How does a protein loop grip a site where the exposed backbone of a β-strand lies beside a helix bearing both nonpolar and charged side chains? Backbone groups need hydrogen-bond partners, nonpolar groups favor burial, and a charge is costly to cover unless something replaces the water around it. This is the problem posed by the target, a STAS domain-containing protein from Methylocystaceae, and the binder is a nanobody of 120 residues. All structures and changes in binding here come from computation, not measurement.

The target sequence, possibly one domain of the full protein: MITVRLPEILDIRAASPLAAELLHARGNPLTIDASDVAKVGTQCIQVLLSAHATWTADGLPLNVAHPSETLLDALETLGIPFTKISEQESAK

The starting nanobody: QVQLVESGGGVVQPGRSLRLSCAASGFLDGVIALGWYRQAPGKQRELVASIITESGATNYADSVKGRFTISRDNSKNTMYLQMNSLKPEDTAVYYCATEVKRPGIRTTYWGQGTQVTVSS

The two are predicted to dock like this:
């Protein structure tokens, strides 16, 4: 099991490092801790969407835990349901 | 990447001791902290003890101070938790963890856990 903690600022500059770290975690059950996210851009959301699709195809769980209000608001603005980035709905 | 294997759990009577071991393997560059966590049934996982790798500074949960000691053997890439004066409330699954810092991202690797049961 692996936990990846997202940084506070997930703008375009964070997209490549995030994608690389998620690739390093591939093949394992994954939890993404989103509690600190205060800014998020569309490129990082695309990385999260791609990661969820990858884990789904691998048959392994990927869950987004403690999603910040900022992350949830960004998904709502883009019309993206939370289940597109996480296997289980968060209680938050 | 990083693999962690815990051992040393078991069933013991109150007041007894156990020593947990955590063997680490794989790509260990960037490790900034080592730790033991525990999770009792129906409770959230909580930190028990940690070591900051650069300074060697240790931290303990208040409930285990004076009874538990975290240590490591760098030559074997192994971390230990010496648990003395065990109480029934110490019953939990114990997980070792490593925290790795890479550019822009922090990642925690977890072992599979080892059961510790303290009962008379």
């Amino acid at each position: 099991m692996i936990t990846v903690r997202l940084p506070e600022i997930l703008d375009i500059r964070a997209a490549s490092p995030l994608a690389a770290e998620l690739l390093h975690a591939r093949g394992n059950p994954l939890t993404i801790d989103a509690s600190d996210v205060a800014k998020v851009g569309t490129q990082c959301i695309q990385v999260l969407l791609s990661a969820h699709a990858t884990w789904t195809a691998d048959g392994l769980p990927l869950n987004v835990a403690h999603p910040s209000e900022t992350l949830l608001d960004a998904l709502e603005t883009l019309g993206i349901p939370f289940t597109k980035i996480s296997e289980q709905e968060s209680a938050k | 990447q990083v693999q962690l294997v815990e051992s040393g759990g078991g069933v013991v009577q109150p007041g007894r001791s156990l020593r947990l071991s955590c063997a680490a393997s794989g790509f260990l560059d960037g490790v900034i902290a080592l730790g033991w966590y525990r999770q009792a049934p129906g409770k959230q996982r909580e930190l028990v003890a940690s070591i900051i790798t650069e300074s060697g500074a240790t931290n303990y949960a208040d409930s285990v101070k004076g009874r538990f000691t975290i240590s490591r053997d760098n030559s074997k890439n192994t971390m230990y938790l010496q648990m003395n004066s065990l109480k029934p409330e110490d019953t939990a699954v114990y997980y070792c963890a490593t925290e790795v810092k890479r550019p822009g991202i922090r990642t925690t690797y977890w072992g599979q856990g080892t059961q510790v049961t303290v009962s008379s």

Residues are numbered sequentially along each chain, not by an antibody scheme. At the start, binder R106, T108 and W110 make backbone hydrogen bonds with target R5, T3 and M1, respectively, pairing CDR3 and the adjoining framework with the strand. Binder R102, I105 and T107 all reach target E21 on the helix. Each step makes replacements in the parent, the best design so far, and is judged against it.

Step 1 is D29P+I52E, in CDR1 and CDR2. Neither original residue has a lasting contact with the target. The variant shows improved predicted binding and becomes the parent. The new residues make no lasting contact either, so the contacts do not explain the gain, and neither replacement can be credited alone.

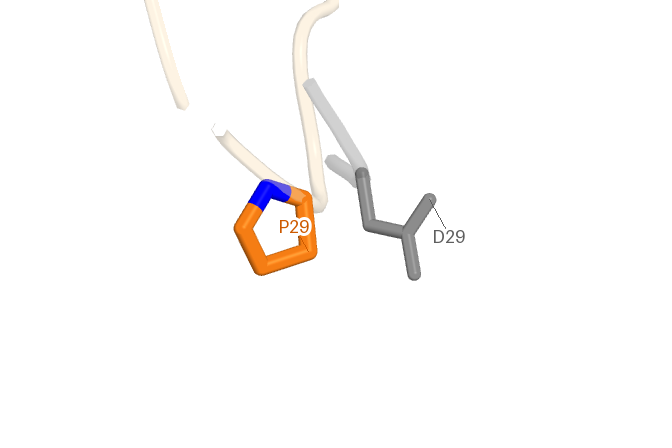
D29P, with the old side chain gray and the new one orange; target residues are blue in close-ups, but none is near enough to appear here. Each close-up shows one of several predicted models, with close polar atoms joined by dashes; the text goes by what most predictions agree on, which may be fewer bonds.

Step 2 is V100T, at a CDR3 valine that does not consistently touch the target. The predicted effect on the binder's hold is a tightening, and V100T is carried forward. The threonine just grazes target E21. It resembles valine in shape but trades a methyl for a hydroxyl, which may make it a better neighbor for a carboxylate.

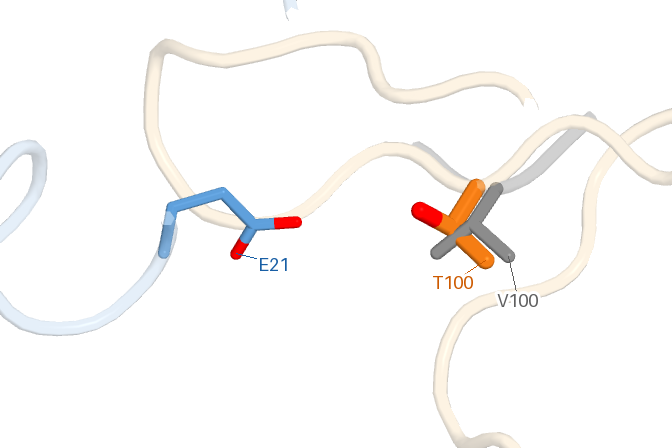
V100T, shown with target E21.

Step 3 is T100R+R106E, both in CDR3. In the parent, T100 grazes target E21 and R106 pairs its backbone with target R5. Of the two designs, the better predicted binder is the parent, by a wide margin. Yet R100 forms a salt bridge with target E21 and rests against H24, while E106 keeps the backbone bond. These attractive-looking contacts leave the loss unexplained: an added salt bridge does not guarantee a better design.

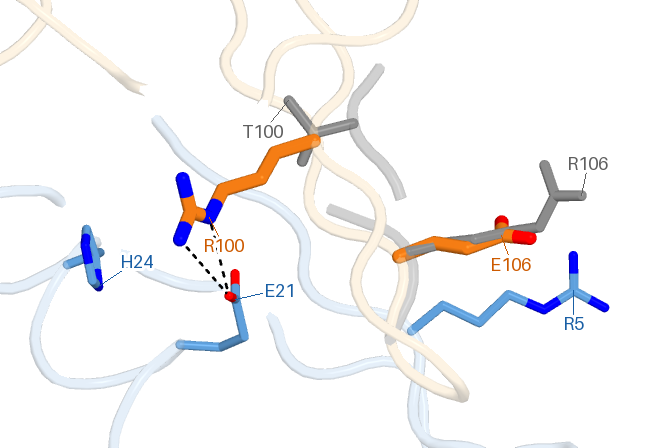
T100R+R106E, shown with target R5, E21 and H24.

Step 4 is T107P. This CDR3 threonine bridges strand and helix, lying against target V4 and hydrogen-bonding to E21. In the prediction, T107P appears to compromise binding severely. Proline touches E21 without bonding to it. Binder R106 loses its backbone bond to target R5, and binder I105 leaves target P17, although binder Q1 gains a hydrogen bond to target N28. Proline lacks a hydroxyl and suits β-strands poorly, so it probably disturbs the neighboring pairing as well as its own contacts.

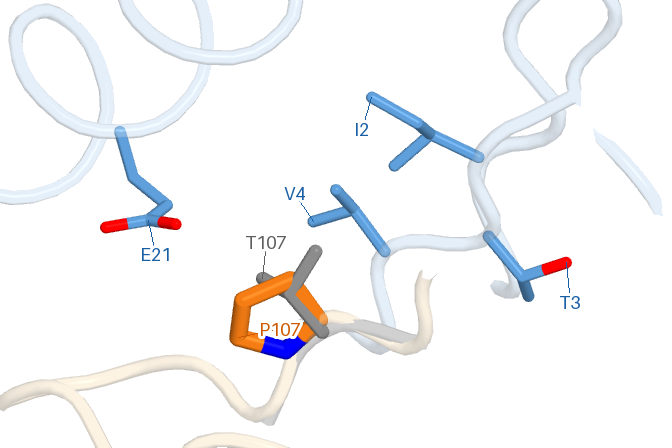
T107P, shown with target I2, T3, V4 and E21.

Step 5 is G104E+T107N, replacing a CDR3 glycine that skims target P7 and the threonine that meets V4 and E21. The binder bearing both is predicted to stick far worse than the parent. It cannot be placed reliably on the target, so there are no new contacts to read. The loop may need a small residue at 104, or threonine's shape at 107, but the pair cannot separate these possibilities.

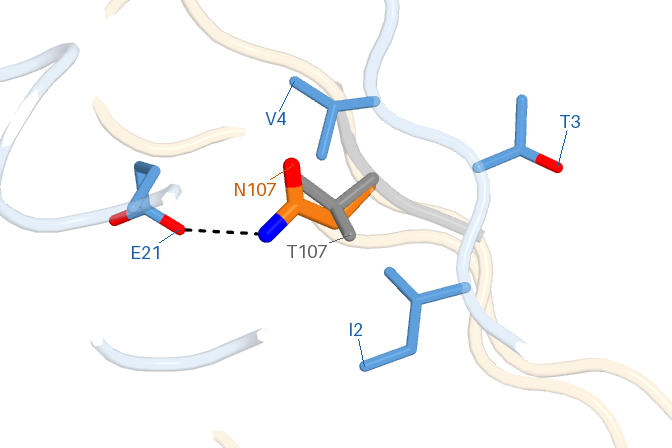
T107N, shown with target I2, T3, V4 and E21.

Step 6 is I105H+T107Y. Binder I105, in CDR3, nestles against target P17, L18 and E21, while T107 spans V4 and E21. The variant shows greatly reduced predicted binding. Again no trustworthy bound arrangement emerges. Two rings now replace compact branched side chains, so crowding is plausible, though either replacement could be responsible.

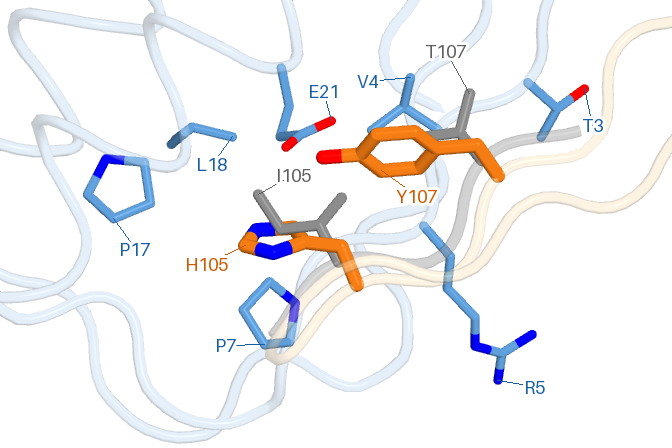
I105H+T107Y, shown with target T3, V4, R5, P7, P17, L18 and E21.

Step 7 is T107V, which keeps the shape that meets target V4 and puts a methyl in place of the hydroxyl that meets E21. The computed effect is a looser hold. Valine still lies against V4, and binder R106 gains packing with target R5, but the hydrogen bond to E21 is gone. Because the shape hardly changes, this comparison suggests that the hydroxyl itself matters.

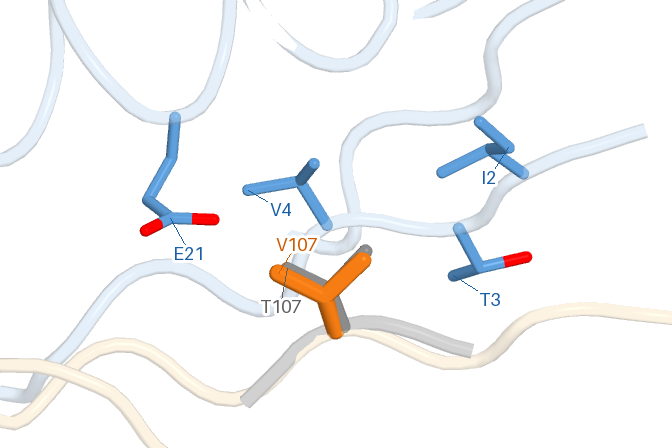
T107V, shown with target I2, T3, V4 and E21.

Step 8 is R102H. This CDR3 arginine forms a salt bridge with target E21 and leans on H24. Between parent and variant, the prediction strongly favors the parent. Histidine only brushes E21 and makes neither of the arginine's interactions. Being shorter and mostly uncharged at neutral pH, it is probably a poor substitute as the carboxylate's partner.

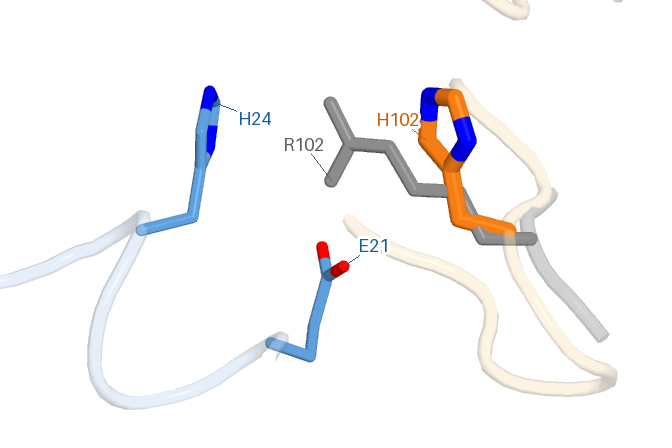
R102H, shown with target E21 and H24.

Step 9 is P103S, at a CDR3 proline in marginal contact with target P17. As modelled, P103S appears to boost binding, and it joins D29P, I52E and V100T in the parent. Serine sits more fully against P17. Removing the proline ring frees the backbone, which may let the loop settle closer to the helix.

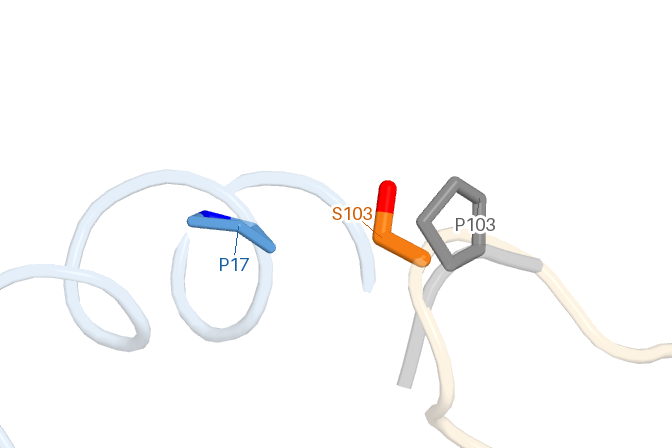
P103S, shown with target P17.

Step 10 is I105E+R106Q. In this parent, I105 fits against target P7, P17, L18 and E21, and R106 makes its backbone bond with R5. The binder carrying the pair is expected to stick much less well than the parent. Its position on the target is uncertain. A likely difficulty is that glutamate brings a negative charge into a largely nonpolar patch beside target E21, although R106Q may also contribute.

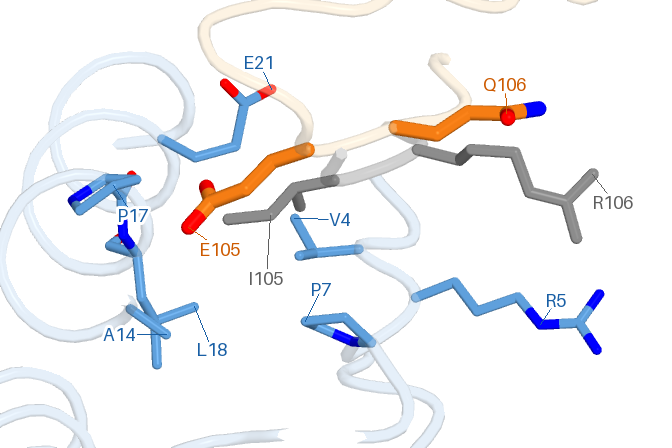
I105E+R106Q, laid onto the parent's pose, with target V4, R5, P7, A14, P17, L18 and E21.

Step 11 is R106D+Y109K. Both positions are in CDR3, where R106 pairs with the backbone of target R5 and Y109 covers I2. The variant shows reduced binding in the prediction. D106 keeps the backbone bond and K109 still meets I2, but binder T107 loses its hydrogen bond to target E21, even as binder R102 gains packing there. That lost bond may explain part of the decline. As in step 3, an acid opposite target R5 brings no net gain, though neither step tests it alone.

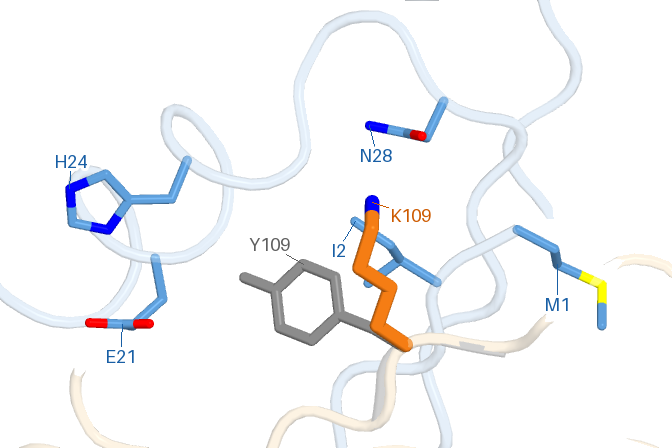
Y109K, shown with target M1, I2, E21, H24 and N28.

Step 12 is R102N+G104A, replacing the arginine that engages target E21 and H24 and the glycine that skims P7. Of the two designs, the parent is the better computed binder. Asparagine contacts target P17 and E21 and hydrogen-bonds to the latter, while alanine settles against P7. These contacts may be too little to repay the lost salt bridge, but the alanine's own effect is unknown.

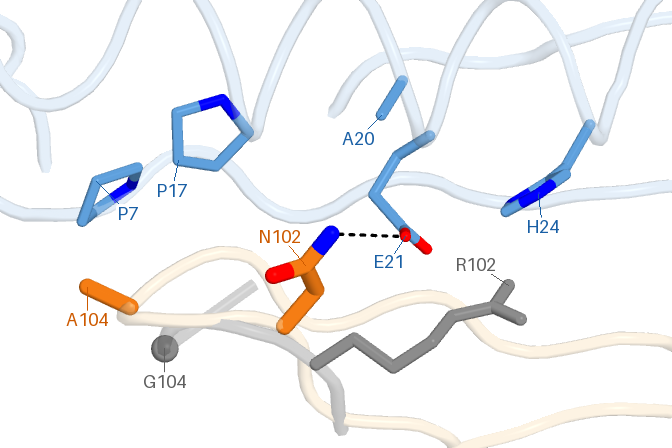
R102N+G104A, shown with target P7, P17, A20, E21 and H24.

Step 13 is T107M, again at the threonine touching target V4 and bonded to E21. In the model, T107M appears to compromise binding greatly. Methionine reaches target V4, E21 and A25 but makes no hydrogen bond, and binder R102 loses contact with target H24. Valine also lacks the hydroxyl and costs less, so the longer side chain probably adds a problem of fit.

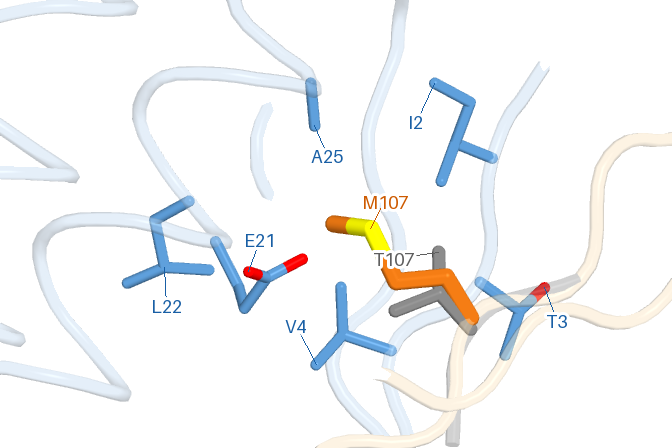
T107M, shown with target I2, T3, V4, E21, L22 and A25.

Step 14 is I105W, at the isoleucine lying among target P7, P17, L18 and E21. The binder bearing it is predicted to stick far worse than the parent. Tryptophan keeps those neighbors and adds target V4, and binder R102 gains a hydrogen bond to H24. However, binder S103 comes away from target P17, and binder T107 loses its bond to E21. The bulky ring seems to fit at the expense of the surrounding loop.

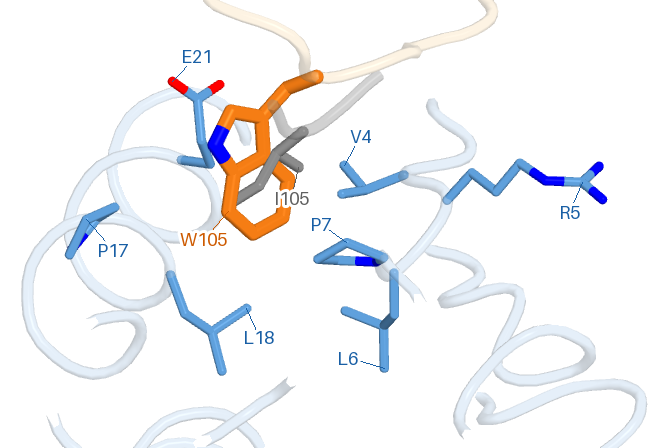
I105W, shown with target V4, R5, L6, P7, P17, L18 and E21.

Step 15 is R102T, at the arginine that pairs with the charge of target E21 and rests on H24. The predicted result is a looser hold. Threonine makes only glancing contact with E21. Every replacement tried here gives up the salt bridge, which points to a need for length and positive charge. The contacts do not explain why histidine costs more than threonine.

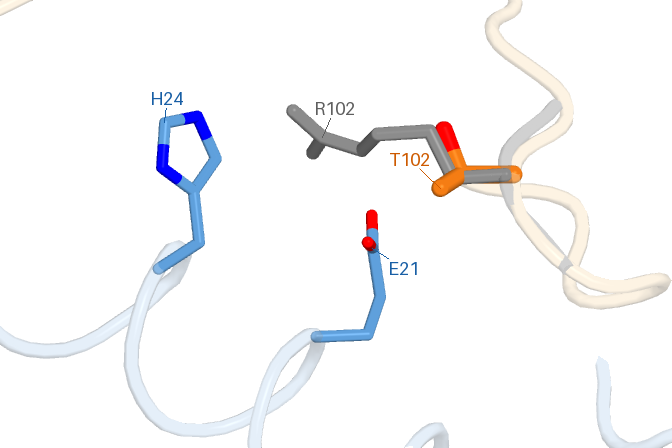
R102T, shown with target E21 and H24.

Step 16 is Y109S, at the tyrosine covering target I2. The variant shows reduced computed binding. Serine scarcely reaches target M1 and I2, and binder R102 shifts its packing from target H24 to E21. The broad ring probably shields I2 better than a small polar side chain can. The lysine in step 11 also reaches I2, but its companion replacement leaves open whether it can stand in for the ring.

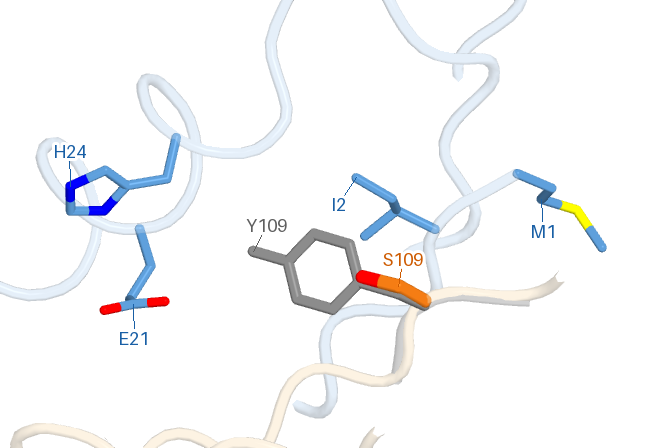
Y109S, shown with target M1, I2, E21 and H24.

The best design overall is the parent established in step 9, carrying D29P+I52E+V100T+P103S. It is predicted to bind far better than the start, and its interface is modelled with confidence.

Its sequence: QVQLVESGGGVVQPGRSLRLSCAASGFLPGVIALGWYRQAPGKQRELVASIETESGATNYADSVKGRFTISRDNSKNTMYLQMNSLKPEDTAVYYCATETKRSGIRTTYWGQGTQVTVSS

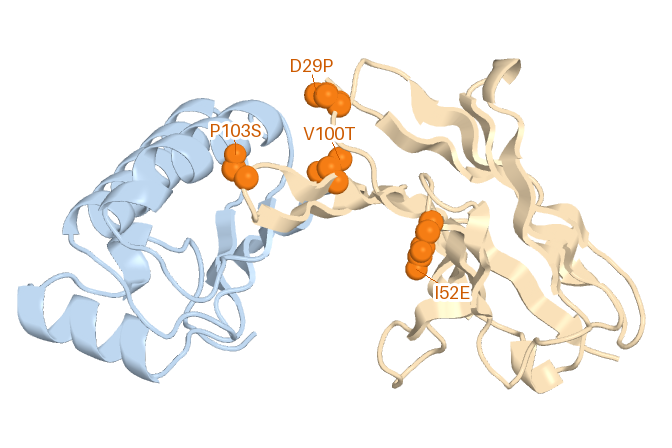
The whole final complex, with the target pale blue, the binder pale orange and the side chains that differ from the start as orange spheres.

For this target, the predictions favor a binder that pairs with the strand while fitting side chains against the helix. Binder R106, T108 and W110 supply the backbone pairing with target R5, T3 and M1. Aromatic side chains cover the start of the strand: Y109 lies on target I2, and W110 lies on M1 and I2 while hydrogen-bonding to T3. Binder positions 108 and 110 are never varied, so their preferences remain untested.

Toward the helix, the predictions favor a long, positive arginine at 102 and a compact, hydroxyl-bearing threonine at 107, both partnering target E21. At 105 they favor a medium-sized nonpolar isoleucine against target P7, P17 and L18, and at the margins, small polar residues at 100 and 103. They argue against proline or bulk at 107, large rings or probably an acid at 105, a small side chain at 109, and any replacement that sacrifices the salt bridge or the threonine's hydrogen bond to E21, even one that touches more of the target.